Engineer: The target is a tetratricopeptide repeat-containing protein from Polaromonas sp. YR568: MAPGDFYMLGSLQAEMKKIEPAIHSLEHEIQLSLTLSESYYLCSSAIILASLLIEAGDIPEAKKILKLVDPGEGGFIPHVGYKTKVELLARVEEKLKK

The starting antibody Fv, numbered sequentially along each chain, is: VH: QVQLVQSGAEVKKPGSSVKVSCKASGGTFNNPLISWVRQAPGQGLEWMGWIALLKDFTNYAQKFQGRVIITADESSNTAYMELNSLKSEDTAVYYCAKALYYEDPDGYPTIYQGLGIWGQGTMVTVSS VL: DIVLTQTPLSLPVSLGDQASISCRSSQSLPDSSGQGHLHWYLQKPGQSPKLLIYKASNRASGVPDRFSGSGSGTDFTLKISRVEAEDLGVYFCSQERFLSPLTFGAGTKLELK

Computed backbone of the complex, before any changes:
């Protein structure tokens, strides 16, 4: 196993639209990042995971995961493109109004 | 083996606060995910929250949100749980617990294995 | 929050009996490997809890093979093939999904008849 393996797997699964497996892979990478105190894949994984959670309607969990992302940070999301924390929080508010 | 050693028993009055410490002995925290779990006399286990040192990331049980503060000091290998506005129903044994991971042959943690290392517990009694 | 319902709450046994403890989750407990996020702990009298089974079916280090866990989705079972005196105590199931609140079942007390 190497750092980022679950990020790469989760990103691929999201690209293939295998949403539940993608969520689990990205959660795994984030948990390992926190365990190792290593941040390189943390932001990237959190951004993709938050996007998947928002679209799945898991708003409380999406907001929690976004706390791991620093202000001004963002990342690429399969099928969506580059999004910042601020943009994802705006999406959260949009979902809550529905 | 890492052991978690907690501070001693405390007797507190309603409305006061308590801060319980949890120190890693025989190593470092190594794994920064420390949970706090309490158990009222004769009752089950109740999770209060956990902390990850990276980003000072905490996750609190909703029941304790606003009353609990979980912190850690990496330099002293000590985690803390502070519970404010104590009531008699807060009388319990408070445990800290550390997650375990299976390490692959290269020593890399890969598989979450639950809360495998527990402190000895700290009895907190809240009475007038 | 995910609610875990344990049955029975009390399980009187004789030494040598087979014991079976159920844990039912209010929500399905998915996991990327097909194993649940469900764990089992044993708390002996006067002691801290001890991890027994992780991810539904895996024995923690040092746990005898008379303990086995099974189940997926919402229904999980812990079995003890032959109860020994050292197995007496309270058994808790837990779910420990990342970012969700960790929750415990109410416990099952394994005690002598």

Analyst: All structures and binding effects here come from assessing computer models of the interface, not from measurements.

Engineer: What happens with heavy L33I and light F98W?

Analyst: Heavy L33, in CDR-H1, only grazes target L34 and T35, while light F98, in CDR-L3, lies against target E27, I30, Q31 and L34. The pair ranks higher and becomes the running best. Heavy I33 settles against target L34, and light W98 meets target E27, H28 and Q31. A closer hydrophobic fit or the indole's reach toward the histidine could explain it, but their shares can't be separated.

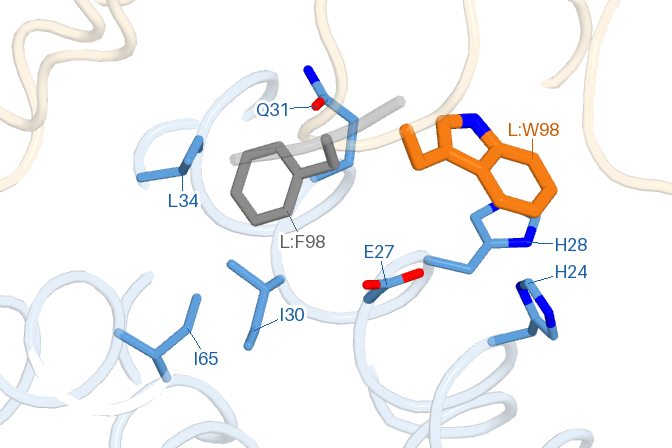
Light F98W is shown with target E27, H28, I30, Q31 and L34, with the old side chain gray, the new one orange and the target blue. The close-ups each come from a single predicted structure, whose polar contacts are dashed; only those that persist from model to model count as bonds in the text.

Engineer: What about light S100R?

Analyst: This CDR-L3 serine has no consistent contact with the target. The mutation is predicted to boost binding and joins the running best. Arginine forms a salt bridge with target E27, so its length and positive charge probably capture an acidic partner that serine couldn't reach.

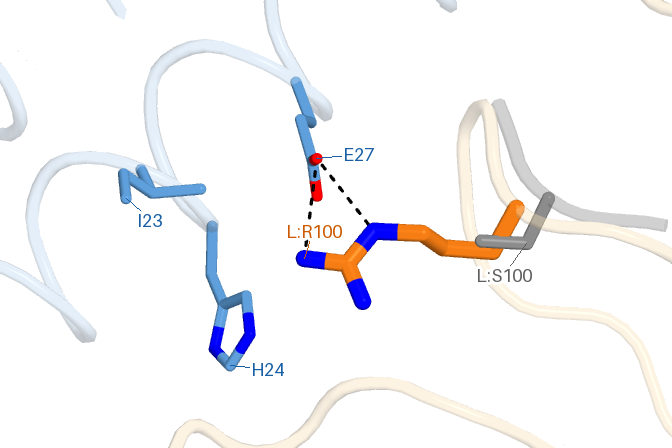
Light S100R is shown near target I23, H24 and E27.

Engineer: And heavy Y101I, in CDR-H3?

Analyst: The tyrosine rests against target T35 and hydrogen-bonds to it. Replacing it is predicted to be harmless but no improvement, so the running best stays. Isoleucine keeps the contact without the hydrogen bond, suggesting that this bond contributes little.

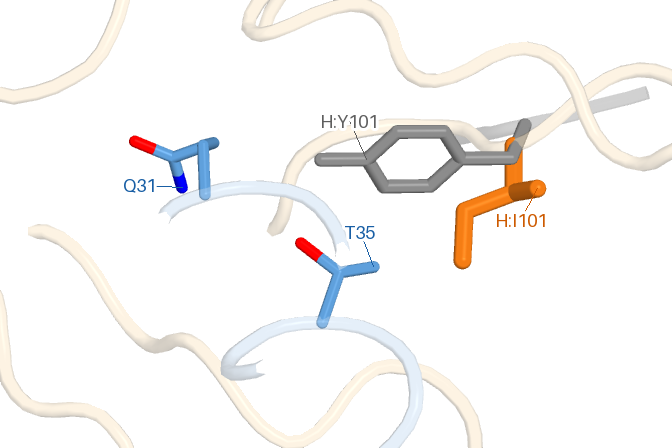
Heavy Y101I is shown beside target Q31 and T35.

Engineer: How does light D31Y with light L99I fare?

Analyst: Light D31, in CDR-L1, brushes target H24. Light L99 touches target E27 and I30 and has a backbone hydrogen bond with target Q31. This round ranks lower and is dropped. The tyrosine finds no lasting partner, while isoleucine touches target E27, I30, Q31 and I65 but lacks the hydrogen bond. Branching next to the backbone may shift the loop, though either mutation could be responsible.

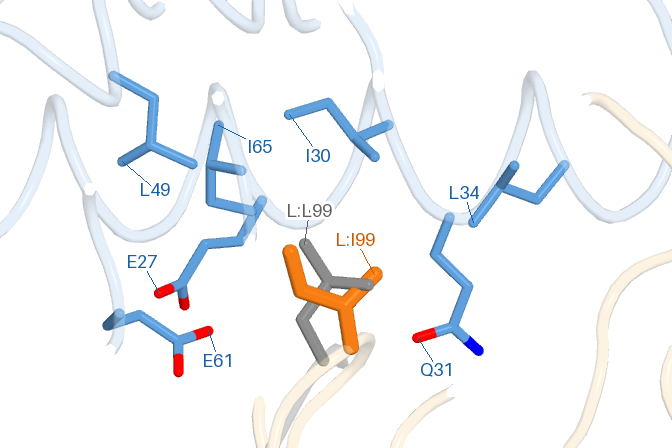
Light L99I is shown among target E27, I30, Q31 and I65.

Engineer: Suppose we take light R100Y.

Analyst: That replaces the arginine bridging to target E27. It is predicted to diminish binding sharply, so arginine stays. Tyrosine lies against target E61 instead, and the neighboring light W98 and L99 lose contact with target H28 and I30, respectively. Since both serine and tyrosine do worse than arginine, the charge pair probably matters more than bulk.

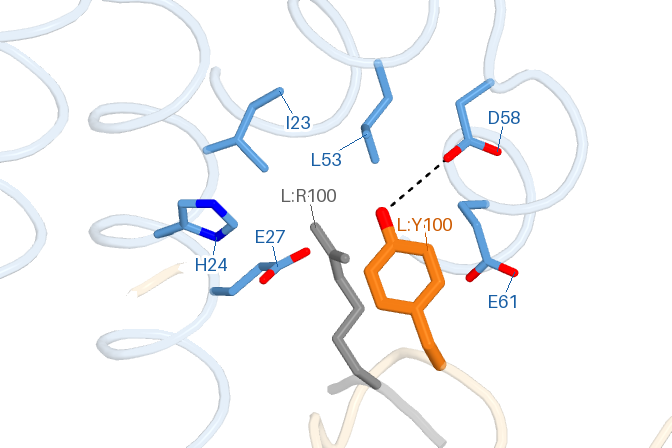
Light R100Y is shown with target H24, E27 and E61.

Engineer: What comes of combining heavy L54S, light S33D and light L99I?

Analyst: Heavy L54, in CDR-H2, covers target L34, S37 and L42. Light S33 hydrogen-bonds to target H24, and light L99 has its backbone bond with target Q31. The combination is predicted to be harmful and isn't kept. Heavy S54 hydrogen-bonds to the backbone of target L34 but no longer reaches target L42. Light D33 leaves the histidine, and light I99 again lacks the backbone bond. The new polar contact apparently can't offset these losses.

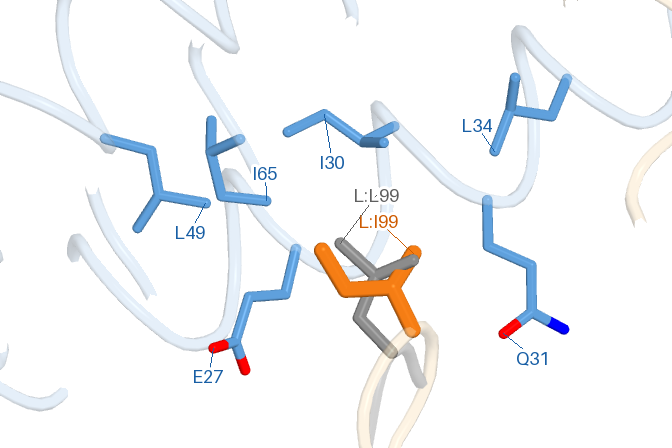
Light L99I is shown against target E27, I30 and Q31.

Engineer: How about heavy A52V with light S33Q?

Analyst: Heavy A52, in CDR-H2, sits against target L34, and light S33 is bonded to target H24. Together the mutations rank far lower, leaving the running best unchanged. Valine still touches target L34, but heavy W50 loses that residue and heavy L54 loses target L42, which hints at crowding. Glutamine gives up the histidine and only skims target M1 and F6. Both sites may prefer small side chains.

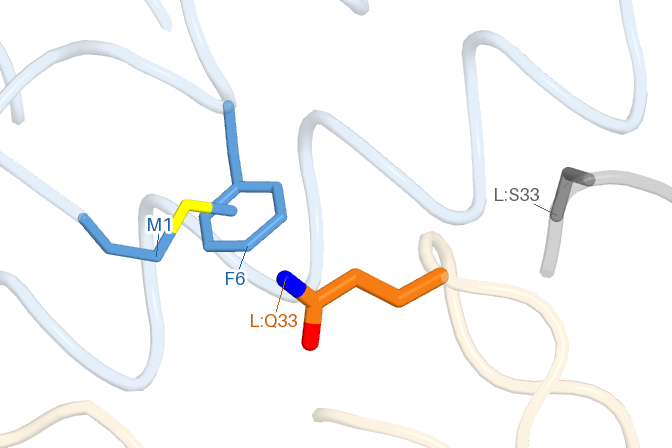
Light S33Q is shown near target M1 and F6, with the old binder laid onto the new pose.

Engineer: What if heavy I33L accompanies light L99I?

Analyst: Heavy I33 contacts target L34, and light L99 contacts target E27 and I30 while bonding to target Q31. The pair is predicted to diminish binding and is discarded. The restored heavy L33 touches target T35 instead of L34, and light I99 reaches target I65 but loses the backbone bond. Light L99I has now accompanied lower rankings in three rounds, which makes it suspect, although it never appears alone.

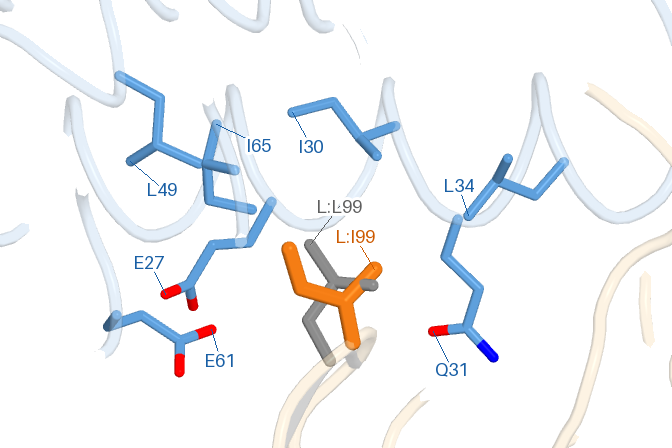
Light L99I is shown with target E27, I30, Q31 and I65.

Engineer: What do heavy F57Q, light W98Q and light R100Y do together?

Analyst: Heavy F57, in CDR-H2, lies across target L34, K64 and L68. Light W98 meets target E27, H28 and Q31, and light R100 holds the salt bridge. The design ranks far lower and is set aside. The model can't place it reliably on the target, so new contacts are unknown. Light R100Y was already very costly alone, so the glutamines' effects remain unclear.

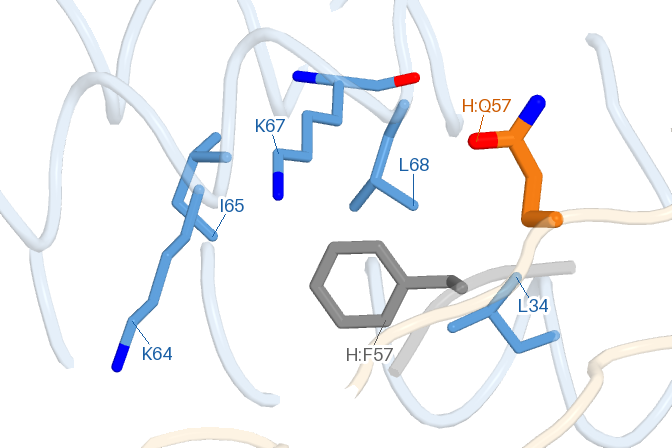
Heavy F57Q is shown near target L34, K64 and L68.

Engineer: Then consider heavy T110V, heavy Y112P and light L102T.

Analyst: In CDR-H3, heavy T110 just grazes target M1. Neither heavy Y112 nor light L102 touches the target consistently. This set is predicted to be helpful, and all three enter the running best. None of the new residues makes a persistent target contact, so contacts don't explain the gain. Proline might stiffen the loop in a useful shape, but that is conjecture.

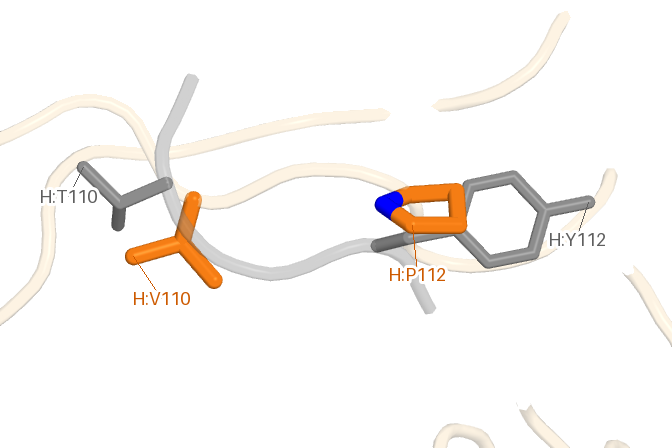
Heavy T110V and heavy Y112P are shown, with no target residue close enough to draw.

Engineer: Where does heavy F57Q with light R100L land?

Analyst: The phenylalanine covers target L34, K64 and L68, and the arginine pairs with target E27. The variant ranks far below the running best and isn't carried forward. No trustworthy bound arrangement emerges. Leucine can't form a salt bridge, and polar glutamine is a poor substitute for a ring against leucines, so anchors on both chains may fail together.

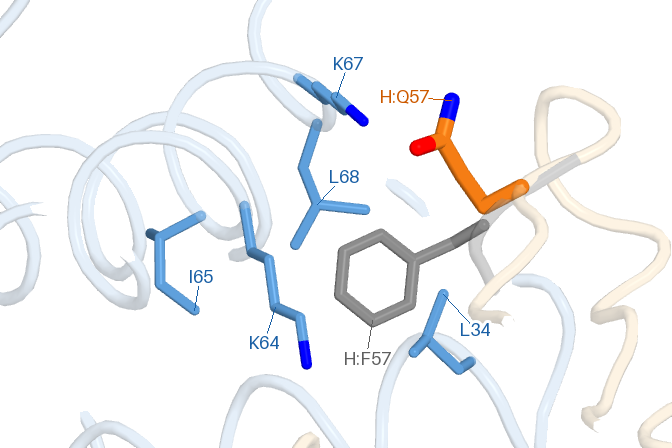
Heavy F57Q is shown with target L34, K64, I65 and L68.

Engineer: And light Q35K with light W98F?

Analyst: Light Q35, in CDR-L1, touches target H24. Light W98 lies along target E27, H28 and Q31, and in the current model also hydrogen-bonds to that H28. These mutations are predicted to be harmful, so neither is kept. Lysine makes no stable contact. Phenylalanine returns to target I30 and L34 and can't bond to the histidine, while light L99 loses its backbone bond. Those lost polar contacts are a plausible cause.

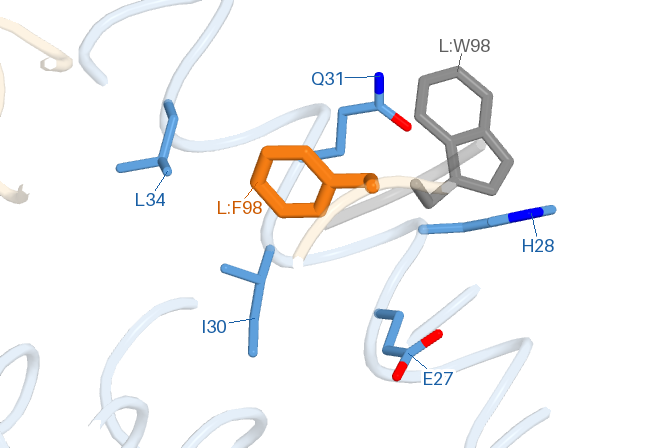
Light W98F is shown among target E27, H28, I30, Q31 and L34.

Engineer: What is the effect of heavy I33P with heavy F57M?

Analyst: Heavy I33 now rests on target L34 and T35, and heavy F57 on target L34, K64 and L68. Predicted binding diminishes greatly, and the running best stands. Proline hardly reaches its partners, while methionine keeps the same ones as phenylalanine. Proline may distort CDR-H1, or flexible methionine may fit less snugly than a ring; this round can't distinguish the two.

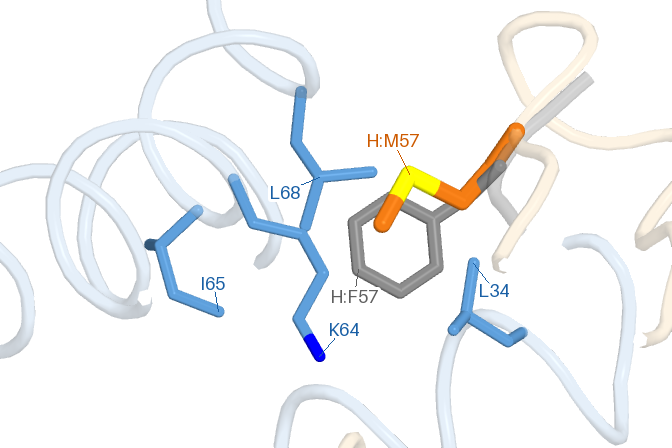
Heavy F57M is shown against target L34, K64 and L68.

Engineer: How do heavy Y101N and light W98S turn out?

Analyst: The tyrosine leans on target T35. The tryptophan touches target E27 and Q31 and hydrogen-bonds to target H28. The pair ranks higher and becomes the running best. Asparagine has no regular target contact, but serine still touches target E27 and Q31 and preserves the histidine bond. Heavy I111 and light Q35 now reach target H28, and heavy P112 reaches target T35. Removing two large rings may let the loops settle closer, and light position 98 seems to value a suitable hydrogen bond over size.

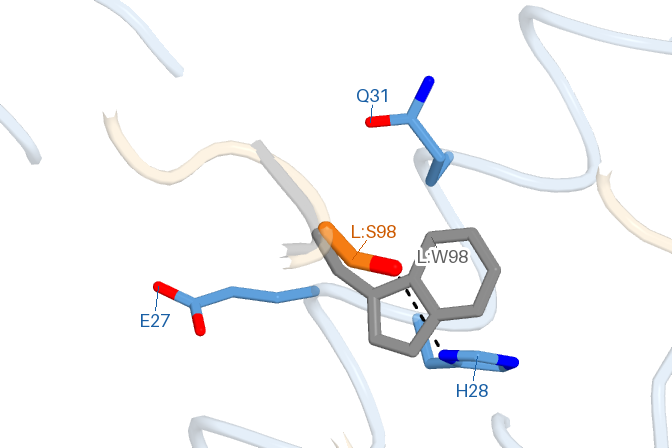
Light W98S is shown beside target E27, H28 and Q31.

Engineer: What about heavy L54V with heavy K55D?

Analyst: In CDR-H2, the leucine spans target L34, S37 and L42, while the lysine lies along target L42 and L68 and forms a salt bridge with target D70. This round ranks far lower and isn't adopted. Valine retains only target S37. Aspartate touches target L34 and loses the bridge, and heavy I33 slips off target L34. Lost hydrophobic cover and a negative charge near target D70 probably both contribute.

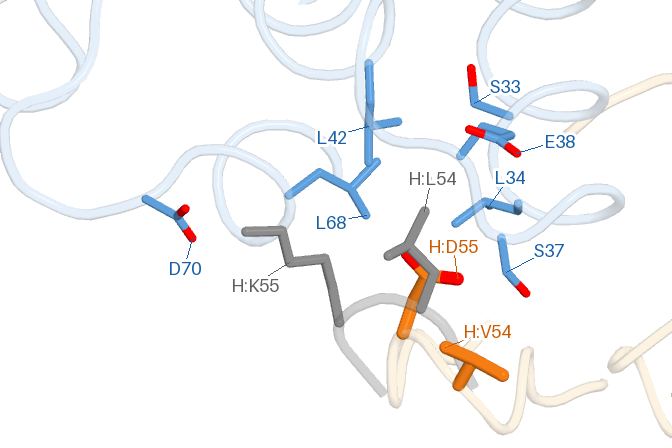
Heavy L54V and heavy K55D are shown with target L34, S37, L42, L68 and D70.

Engineer: Which design is best overall?

Analyst: The one carrying heavy L33I, Y101N, T110V and Y112P with light F98S, S100R and L102T. It ranks far higher than the start, and its interface is predicted with confidence: VH: QVQLVQSGAEVKKPGSSVKVSCKASGGTFNNPIISWVRQAPGQGLEWMGWIALLKDFTNYAQKFQGRVIITADESSNTAYMELNSLKSEDTAVYYCAKALNYEDPDGYPVIPQGLGIWGQGTMVTVSS VL: DIVLTQTPLSLPVSLGDQASISCRSSQSLPDSSGQGHLHWYLQKPGQSPKLLIYKASNRASGVPDRFSGSGSGTDFTLKISRVEAEDLGVYFCSQERSLRPTTFGAGTKLELK

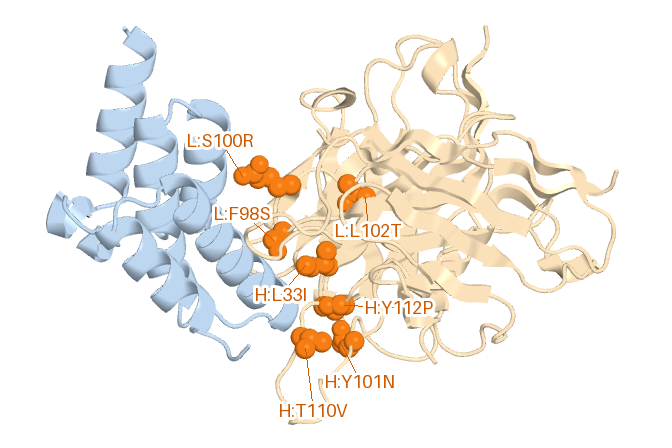
The whole final complex is shown with the target pale blue, the binder pale orange and side chains that differ from the start as orange spheres.

Engineer: So what does this target want from a binder?

Analyst: The predictions favor hydrophobic cover over target L34, L42 and L68, with charge pairing on either side. Heavy I33, W50, a small A52, L54 and an aromatic F57 surround target L34, while heavy K55 pairs with target D70. The clearest single preference is light R100 opposite target E27.

Along that target helix, they favor small hydrogen-bonding side chains, light S33 at target H24 and light S98 at target H28, plus light L99 with its backbone bond to target Q31. Heavy I111 and P112 add nonpolar contact from target H28 to T35, and heavy position 101 needs no ring.

The predictions argue against losing either positive charge, shortening heavy L54, replacing heavy F57, putting proline at heavy 33 or isoleucine at light 99, and enlarging heavy A52 or light S33. Apart from the arginine, these warnings rest on combined mutations, so each is less certain on its own.